# Designing a minibinder against a deazaflavin-dependent nitroreductase family protein

The target is a bacterial protein of the deazaflavin-dependent nitroreductase family.

Target sequence: MATSTHVKKPGWFTVNVFNRTVAWLTRRGLSVWGSRVLAVRGRKSGQWRTTPVNLLTVDGEQYLVAPRGHVQWTHNMRAAGGGELHLGKHVDVFTATEVADDDKVPLLRAYLKRWKAEVGVFFNGVGPDSPDTDLRRIAPDHPVFRITITN

Starting binder sequence: GEEEREAREDRMGELALEALEELARMIAHPERITERDKRRAEELLAFLYGARQSARAWEVMMRRLREAAKTNPELKEPLEEYEEVDAEAEAQ

Computed backbone of the complex, before any changes:
């Protein structure tokens, strides 16, 4: 139907379509750019909630970054203290510790260097080559969790 | 002109469906996925990311996807996901 070709779609829509495609592939066992499906218990419902994430590795440690900011999965992660990472049928169970704002700069830089094409829109023009002061400024808006696989 | 842009966007929509079909074939047998397939999947994903920014290309792709999903069950899940995103966009 030609009438829908004139509807302007918001930027959130365009990124959400990409996320759903990545989640689809990841659920079927195809990881692209380090993709995993994160599962965390809902802090109110107690039910599993899932979202695609990219697993960041820096100096042998593993991290999850929330590019969209303080969202439901970050609140649930704080309450649960951990969760699961799924790739196809494989499941890693983990515990999580939130990274302090002052410690985020190298992690956010590494995250942006790896995935800027996917997530850069959420960082208000701050990129992997931005000065430390810019990364420090946006750090409180982007939760980061250090995770430890326990299984 | 306008006709040339629309033809280009129509081709982008058709190619976007072809990309989804190729991805669906890969994940139908995930145990057979090679490193070359992963690199190809990344290229196809990058194309889909670009193509979905055109409203016309998106509508062409969605029309074709609805038809293709009738005979390809591996396309039903991405169709359901994309129709949900379309519904959210229309409500705004």
């Amino acid at each position: 139907m030609a009438t829908s070709t004139h509807v302007k779609k918001p930027g959130w829509f365009t990124v959400n379509v990409f996320n759903r495609t990545v989640a689809w592939l990841t659920r079927r066992g195809l990881s692209v750019w380090g993709s995993r499906v994160l599962a965390v218990r809902g802090r109110k419902s107690g039910q599993w909630r899932t979202t695609p994430v990219n697993l960041l590795t820096v100096d042998g440690e593993q991290y999850l970054v929330a590019p969209r900011g303080h969202v439901q999965w970050t609140h649930n992660m704080r309450a649960a203290g951990g969760g699961e990472l799924h790739l196809g049928k494989h499941v890693d169970v983990f515990t999580a510790t939130e990274v302090a704002d002052d410690d985020k700069v190298p992690l956010l830089r590494a995250y942006l260097k790896r995935w800027k094409a996917e997530v850069g829109v959420f960082f208000n023009g701050v990129g992997p080559d931005s000065p430390d002061t810019d990364l420090r400024r946006i750090a409180p808006d982007h939760p980061v969790f250090r995770i430890t696989i326990t299984n | 002109g306008e006709e040339e842009r629309e033809a280009r966007e129509d081709r982008m929509g058709e190619l976007a469906l072809e990309a989804l079909e190729e991805l669906a074939r890969m994940i139908a047998h995930p145990e057979r996925i090679t490193e070359r397939d992963k690199r190809r999947a990344e290229e196809l994903l990058a194309f889909l990311y670009g193509a979905r920014q055109s409203a016309r290309a998106w509508e062409v792709m969605m029309r074709r996807l609805r038809e293709a999903a009738k005979t390809n069950p591996e396309l039903k899940e991405p169709l359901e996901e994309y129709e949900e995103v379309d519904a959210e966009a229309e409500a705004q």

All structures and binding outcomes described here are computed, not measured.

## Ala41Tyr

In the Ala41Tyr variant, the predicted interaction with the target is greatly weakened. Ala41, in the binder's second helix, only grazes the target's Leu30 and Val32. With tyrosine there, the model cannot place the binder reliably, so there are no new contacts to read. A light contact need not mean spare room, and the aromatic ring may simply be too large. The starting design remains the running best.

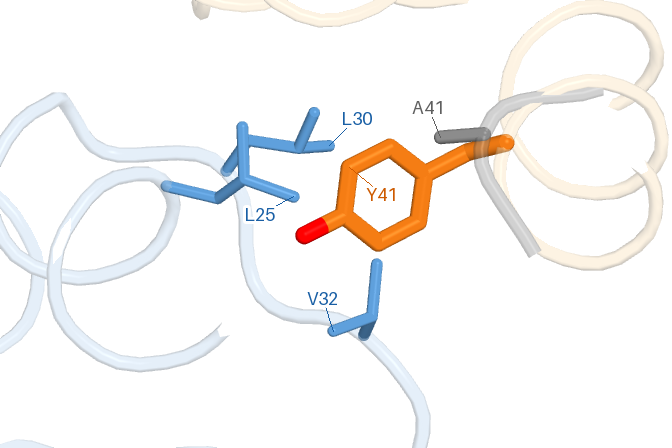
Ala41Tyr laid onto the earlier pose, with the old side chain in gray, the new one in orange, and the target's Leu25, Leu30 and Val32 in blue. Only one of the repeated predictions is pictured each time, with dashes for its possible hydrogen bonds; the discussion ignores those that don't recur across predictions.

## Pro30Ala/Ala41Lys

Where Pro30Ala/Ala41Lys is made, the binder's predicted affinity falls steeply. Pro30 sits in a binder loop and brushes the target's Arg28. Alanine frees the backbone that proline restrained, while lysine at 41 brings a long, charged side chain toward the target's nonpolar Leu30 and Val32. Either could explain why no dependable pose emerges, and both swaps are dropped.

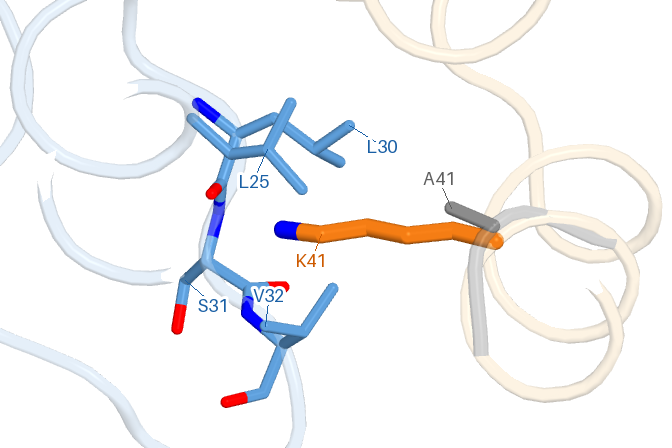
Ala41Lys laid onto the earlier pose, beside the target's Leu25, Leu30, Ser31 and Val32.

## Ala41Lys/Arg56Phe

In simulations of the complex, the Ala41Lys/Arg56Phe variant is predicted to bind far less favorably than the running best. Arg56, in the binder's third helix, has no lasting contact with the target, and the variant's pose is too uncertain to show what phenylalanine does. Lysine at 41 is never tested alone, but its results and that of tyrosine together suggest that this position needs a small side chain. Neither swap is kept.

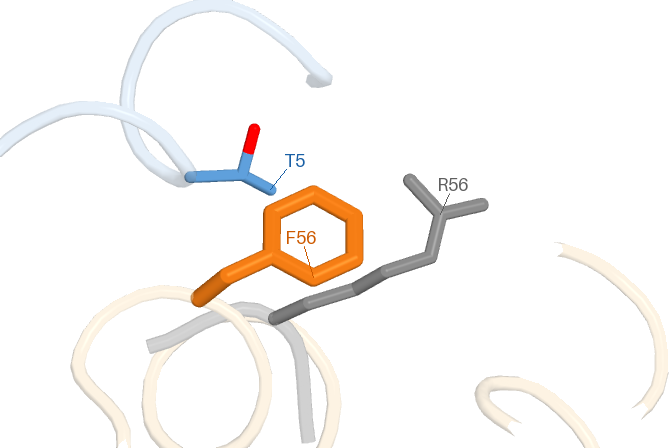
Arg56Phe laid onto the earlier pose, with the target's Thr5.

## Ile27Glu/Glu88Trp

In the Ile27Glu/Glu88Trp variant, the modelled interaction is much weaker. Ile27, in the binder's first helix, lies against the target's Trp24, Leu25, Arg28 and Leu30, while Glu88, near the binder's C-terminus, forms a salt bridge with the target's Arg20. The swaps put a charge on a largely nonpolar patch and remove a charge from an ion pair. The binder's placement becomes uncertain, and the two effects cannot be separated. The running best is unchanged.

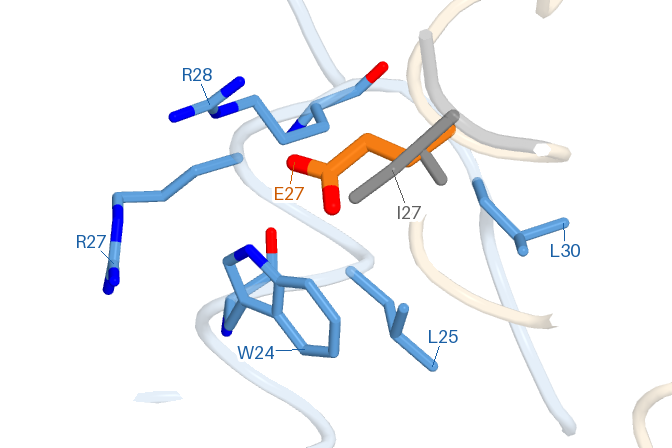
Ile27Glu laid onto the earlier pose, among the target's Trp24, Leu25, Arg27, Arg28 and Leu30.

## Glu42Leu

Where Glu42Leu is made, computed affinity drops sharply. Glu42, in the binder's second helix, rests on the target's Val32 and Trp33. Leucine might seem a natural partner for these hydrophobic residues, yet the variant yields no trustworthy pose. The packing contacts alone do not explain this, though glutamate's shape or polar tip may matter. Glu42 stays.

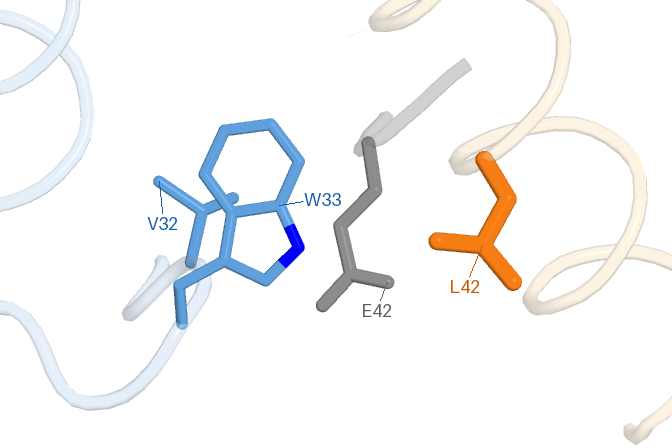
Glu42Leu laid onto the earlier pose, next to the target's Val32 and Trp33.

## Glu42Lys/Glu74Asp

In simulations, the Glu42Lys/Glu74Asp variant is predicted to bind less favorably than the running best. Lysine reverses the charge beside the target's Val32 and Trp33, and aspartate shortens a binder loop residue that only skims the target's Trp24. Again the pose is unreliable. The second swap clouds the reading, but the results with both leucine and lysine fit a preference for glutamate at 42. The pair is set aside.

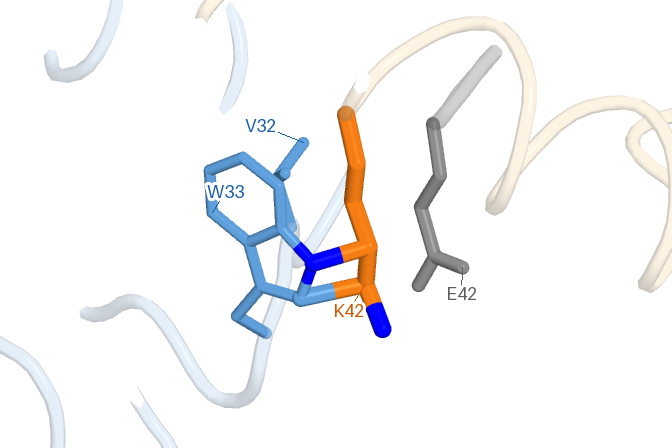
Glu42Lys with the target's Val32 and Trp33.

## Leu23Tyr

In the Leu23Tyr variant, the predicted interaction is severely weakened. Leu23, in the binder's first helix, nestles against Trp24 and Leu25 on a target helix. With tyrosine, the model finds no convincing arrangement of the complex. A longer, rigid side chain ending in a hydroxyl probably fits poorly where a compact aliphatic one sat, and leucine is retained.

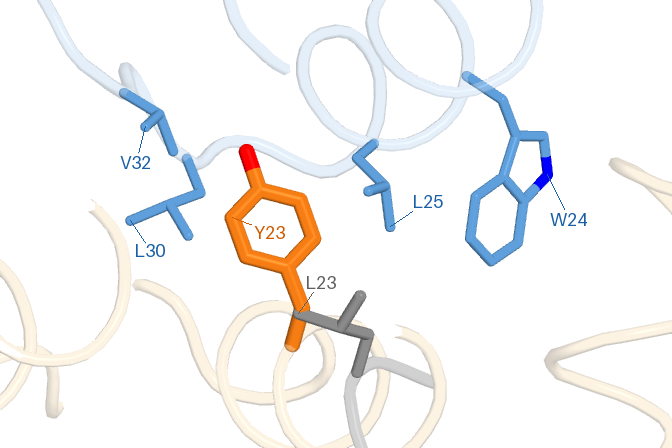
Leu23Tyr with the target's Trp24, Leu25, Leu30 and Val32.

## Tyr49Arg/Pro78Leu

Where Tyr49Arg/Pro78Leu is made, expected affinity declines steeply. Tyr49, in the binder's second helix, leans on the target's Phe18, and Pro78, in a binder loop, leans on the target's Trp24. Arginine introduces a charge at the first aromatic contact, while leucine may loosen the loop at the second. Without a credible pose, neither can be singled out, and neither is carried forward.

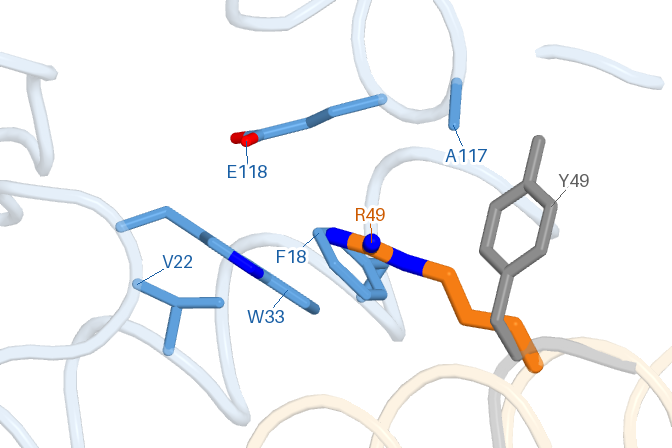
Tyr49Arg laid onto the earlier pose, with the target's Phe18, Val22, Trp33, Ala117 and Glu118.

## Pro30Glu/Glu90Asp

In simulations, the Pro30Glu/Glu90Asp variant is expected to bind much less favorably than the running best, and its pose is unresolved. The binder's Pro30 has only its glancing contact with the target's Arg28, and Glu90, in the binder's tail, has no persistent contact, so the interface does not explain so large a loss. Both variants lacking Pro30 fare badly, which could reflect a role in shaping the loop, although each carries another swap. The starting design is still the running best.

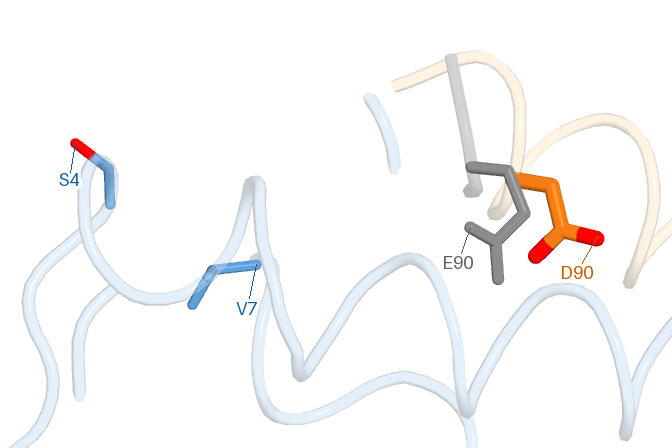
Glu90Asp with the target's Ser4 and Val7.

## Lys38Arg/Tyr49Leu

In the Lys38Arg/Tyr49Leu variant, the predicted interaction is strengthened. Both positions lie in the binder's second helix. Lys38 hardly reaches the target's Leu30, whereas arginine, with its broad guanidinium group, hydrogen-bonds to the backbone of the target's Ser31. Leu49 keeps tyrosine's contact with the target's Phe18, which suggests that a nonpolar side chain suffices there without a ring.

Elsewhere, the binder's Glu42 gains a hydrogen bond to the backbone of the target's Trp33, something neither leucine nor a positively charged lysine could make in the same way. The binder's Arg52 reaches the target's Phe13, while its Leu45 loses the target's Leu25 and Val32. The credit cannot be divided between the swaps, and both enter the new running best.

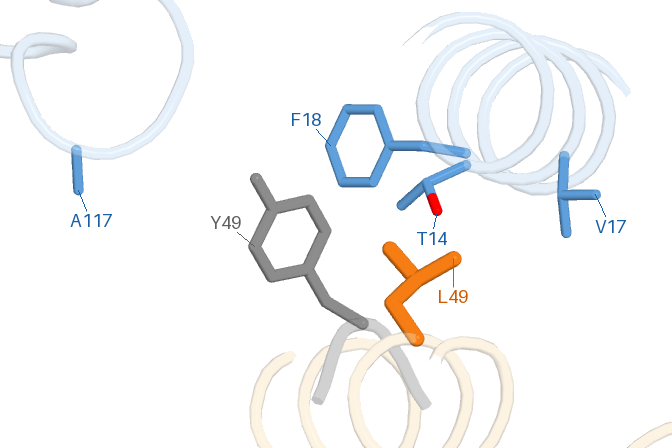
Tyr49Leu with the target's Thr14, Val17, Phe18 and Ala117.

## Ile27Thr/Arg38Met

Where Ile27Thr/Arg38Met is made, modelled affinity falls far below that of the running best. The binder's Thr27 still touches the target's Arg28 and Leu30 and adds a hydrogen bond to Arg28, but it gives up isoleucine's contact with Trp24. Met38 lies against the target's Leu30 and cannot make arginine's hydrogen bond to Ser31. The binder's Leu20 also leaves the target's Trp24, while its Glu42 gains a hydrogen bond to Trp33.

New hydrogen bonds therefore do not guarantee a better prediction. Reduced cover over Trp24 is a plausible cost, consistent with the Ile27Glu result, but the swap at 38 may contribute too. Ile27 and Arg38 stay.

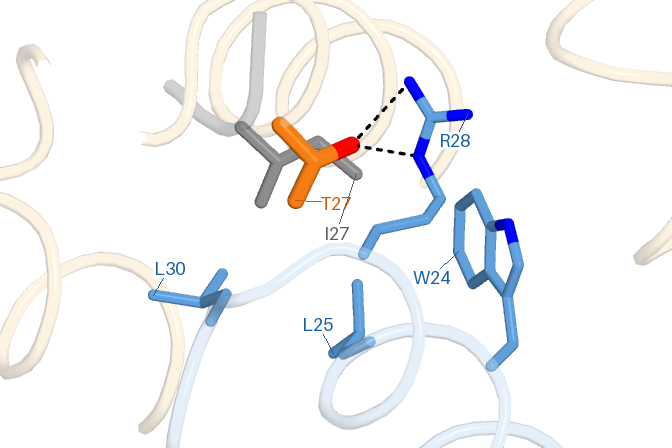
Ile27Thr with the target's Trp24, Leu25, Arg28 and Leu30.

## Trp58Tyr

In simulations, the Trp58Tyr variant is predicted to bind more favorably than the running best. Trp58, in the binder's third helix, covers the target's Phe13 and Val17. Tyrosine keeps both contacts and also meets the target's Lys9.

The binder's Leu45 regains the target's Leu25 and Val32 but loses Phe18, and its Arg5 reaches the target's His6. Contacts from the binder's Arg52 to Phe13 and from its Glu88 to Trp12 disappear. This swap is made alone, so it earns the credit, perhaps because the smaller ring lets the helices settle more comfortably. Tyr58 joins the running best.

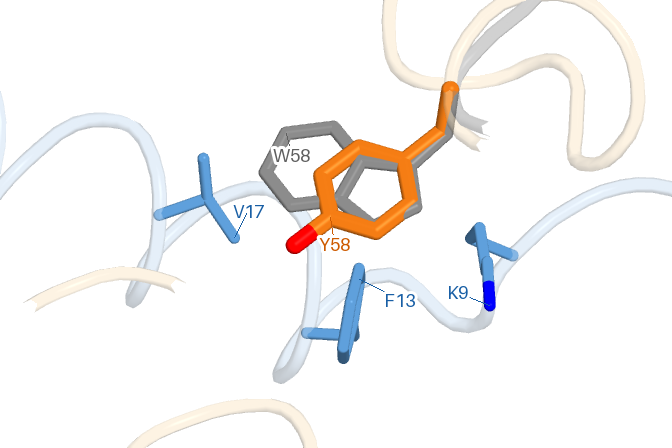
Trp58Tyr with the old binder laid onto the new pose, beside the target's Lys9, Phe13 and Val17.

## Leu45Met/Glu77Ile

In the Leu45Met/Glu77Ile variant, the computed interaction is greatly strengthened. Leu45, in the binder's second helix, contacts the target's Thr21, Leu25, Val32 and Trp33. Methionine, longer and more flexible, holds all of these and reaches Phe18 too. In a binder loop, Ile77 gives up glutamate's salt bridge with the target's Arg27 but stays on Trp24, offering that ring a wholly nonpolar partner.

The pose also shifts. The binder's Ala46, Leu48 and Leu49 gain the target's Trp33, Phe18 and Glu118, respectively, while its Arg5, Met26 and Arg38 lose His6, Leu30 and Ser31. Better hydrophobic packing is a reasonable explanation, though neither swap is isolated. Both are carried into the running best.

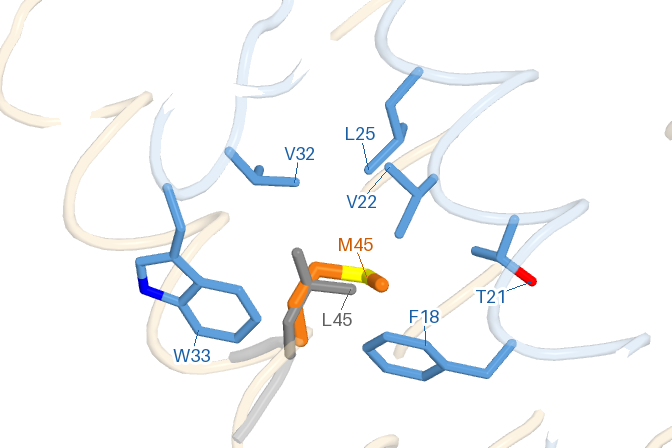
Leu45Met among the target's Phe18, Thr21, Val22, Leu25, Val32 and Trp33.

## Leu48Lys/Tyr82Val

Where Leu48Lys/Tyr82Val is made, predicted affinity drops heavily. Leu48, in the binder's second helix, now sits on the target's Phe18, and Tyr82, in a binder loop, lies against the target's Arg20. Lysine puts a charge at a hydrophobic contact, and valine removes a broad ring from beside the arginine. Either might undo the fit, but the pose is too doubtful to tell. Both swaps are discarded.

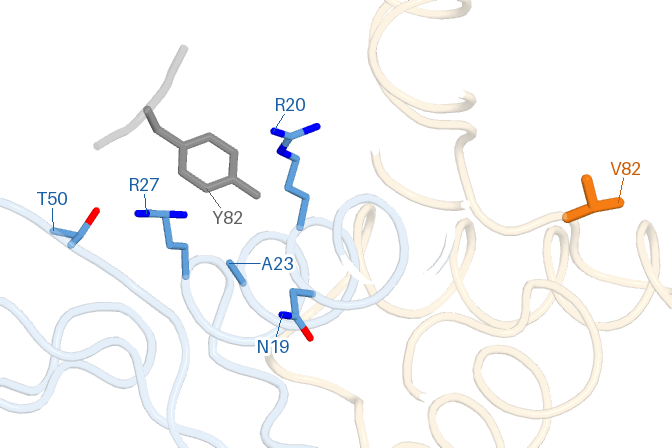
Tyr82Val laid onto the earlier pose, with the target's Asn19, Arg20, Ala23, Arg27 and Thr50.

## Ser54Ile/Glu83Leu

In simulations, the Ser54Ile/Glu83Leu variant is predicted to bind far less favorably than the running best and has no well-defined pose. Both are binder loop positions: Ser54 just brushes the target's Thr14, and Glu83 makes no consistent contact. These contacts leave the loss unexplained, although replacing polar loop residues with hydrophobic ones could disturb the binder's own shape. Neither swap is adopted.

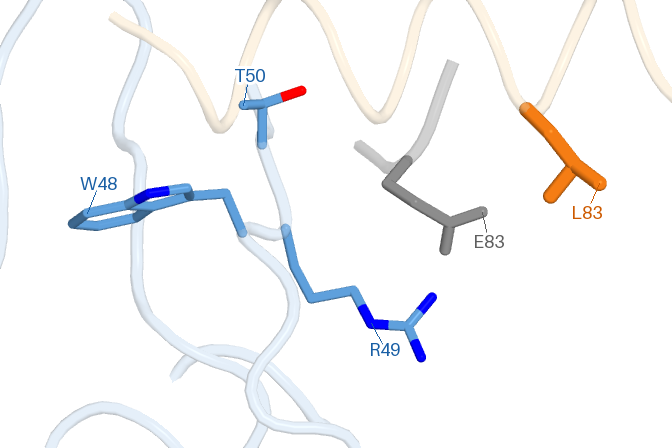
Glu83Leu laid onto the earlier pose, with the target's Trp48, Arg49 and Thr50.

## What this target wants from a binder

The best design overall carries Lys38Arg/Leu45Met/Tyr49Leu/Trp58Tyr/Glu77Ile. It is predicted to bind far better than the starting design, with a confidently modelled interface.

Final binder sequence: GEEEREAREDRMGELALEALEELARMIAHPERITERDRRRAEELMAFLLGARQSARAYEVMMRRLREAAKTNPELKIPLEEYEEVDAEAEAQ

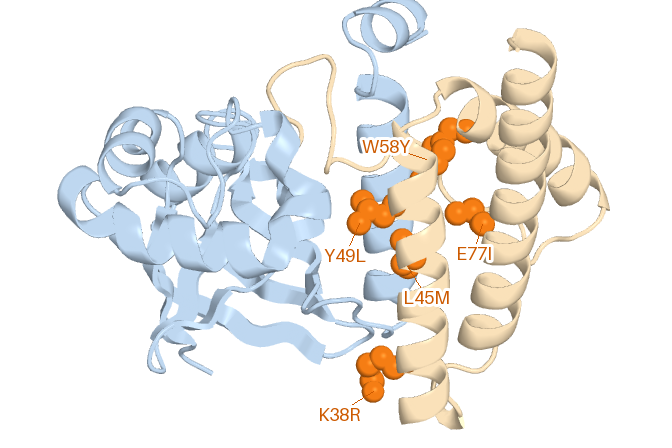
The whole final complex, with the target in pale blue, the binder in pale orange, and side chains that differ from the start as orange spheres.

The predictions favor well-fitted nonpolar cover along the target helix running from Phe13 to Arg28 and over the loop that follows. The binder's Leu23, Ala24, Ile27 and Ile77 gather around the target's Trp24. Its flexible Met45 spans the target's Phe18, Thr21, Leu25, Val32 and Trp33, with Leu48 and Leu49 adding aliphatic contacts to Phe18. At binder position 58, tyrosine is preferred to tryptophan against the target's Phe13 and Val17.

Polar groups appear most useful where they meet the target's backbone. The binder's Glu42 hydrogen-bonds to the backbone of Trp33, and its Arg52, never varied, to that of Ala117 and Glu118. Arg38 ends up resting on the target's Leu30, so its earlier hydrogen bond is not a fixed requirement.

The predictions argue against tyrosine at binder positions 23 and 41 and leucine at 42, each tested alone. Paired swaps suggest, less firmly, keeping Pro30 and Tyr82, keeping position 41 small, and avoiding polar or charged replacements for Ile27, Leu48 and Leu49. Across these variants, the model favors side chains that match the size and shape of each patch over added bulk or hydrophobicity alone.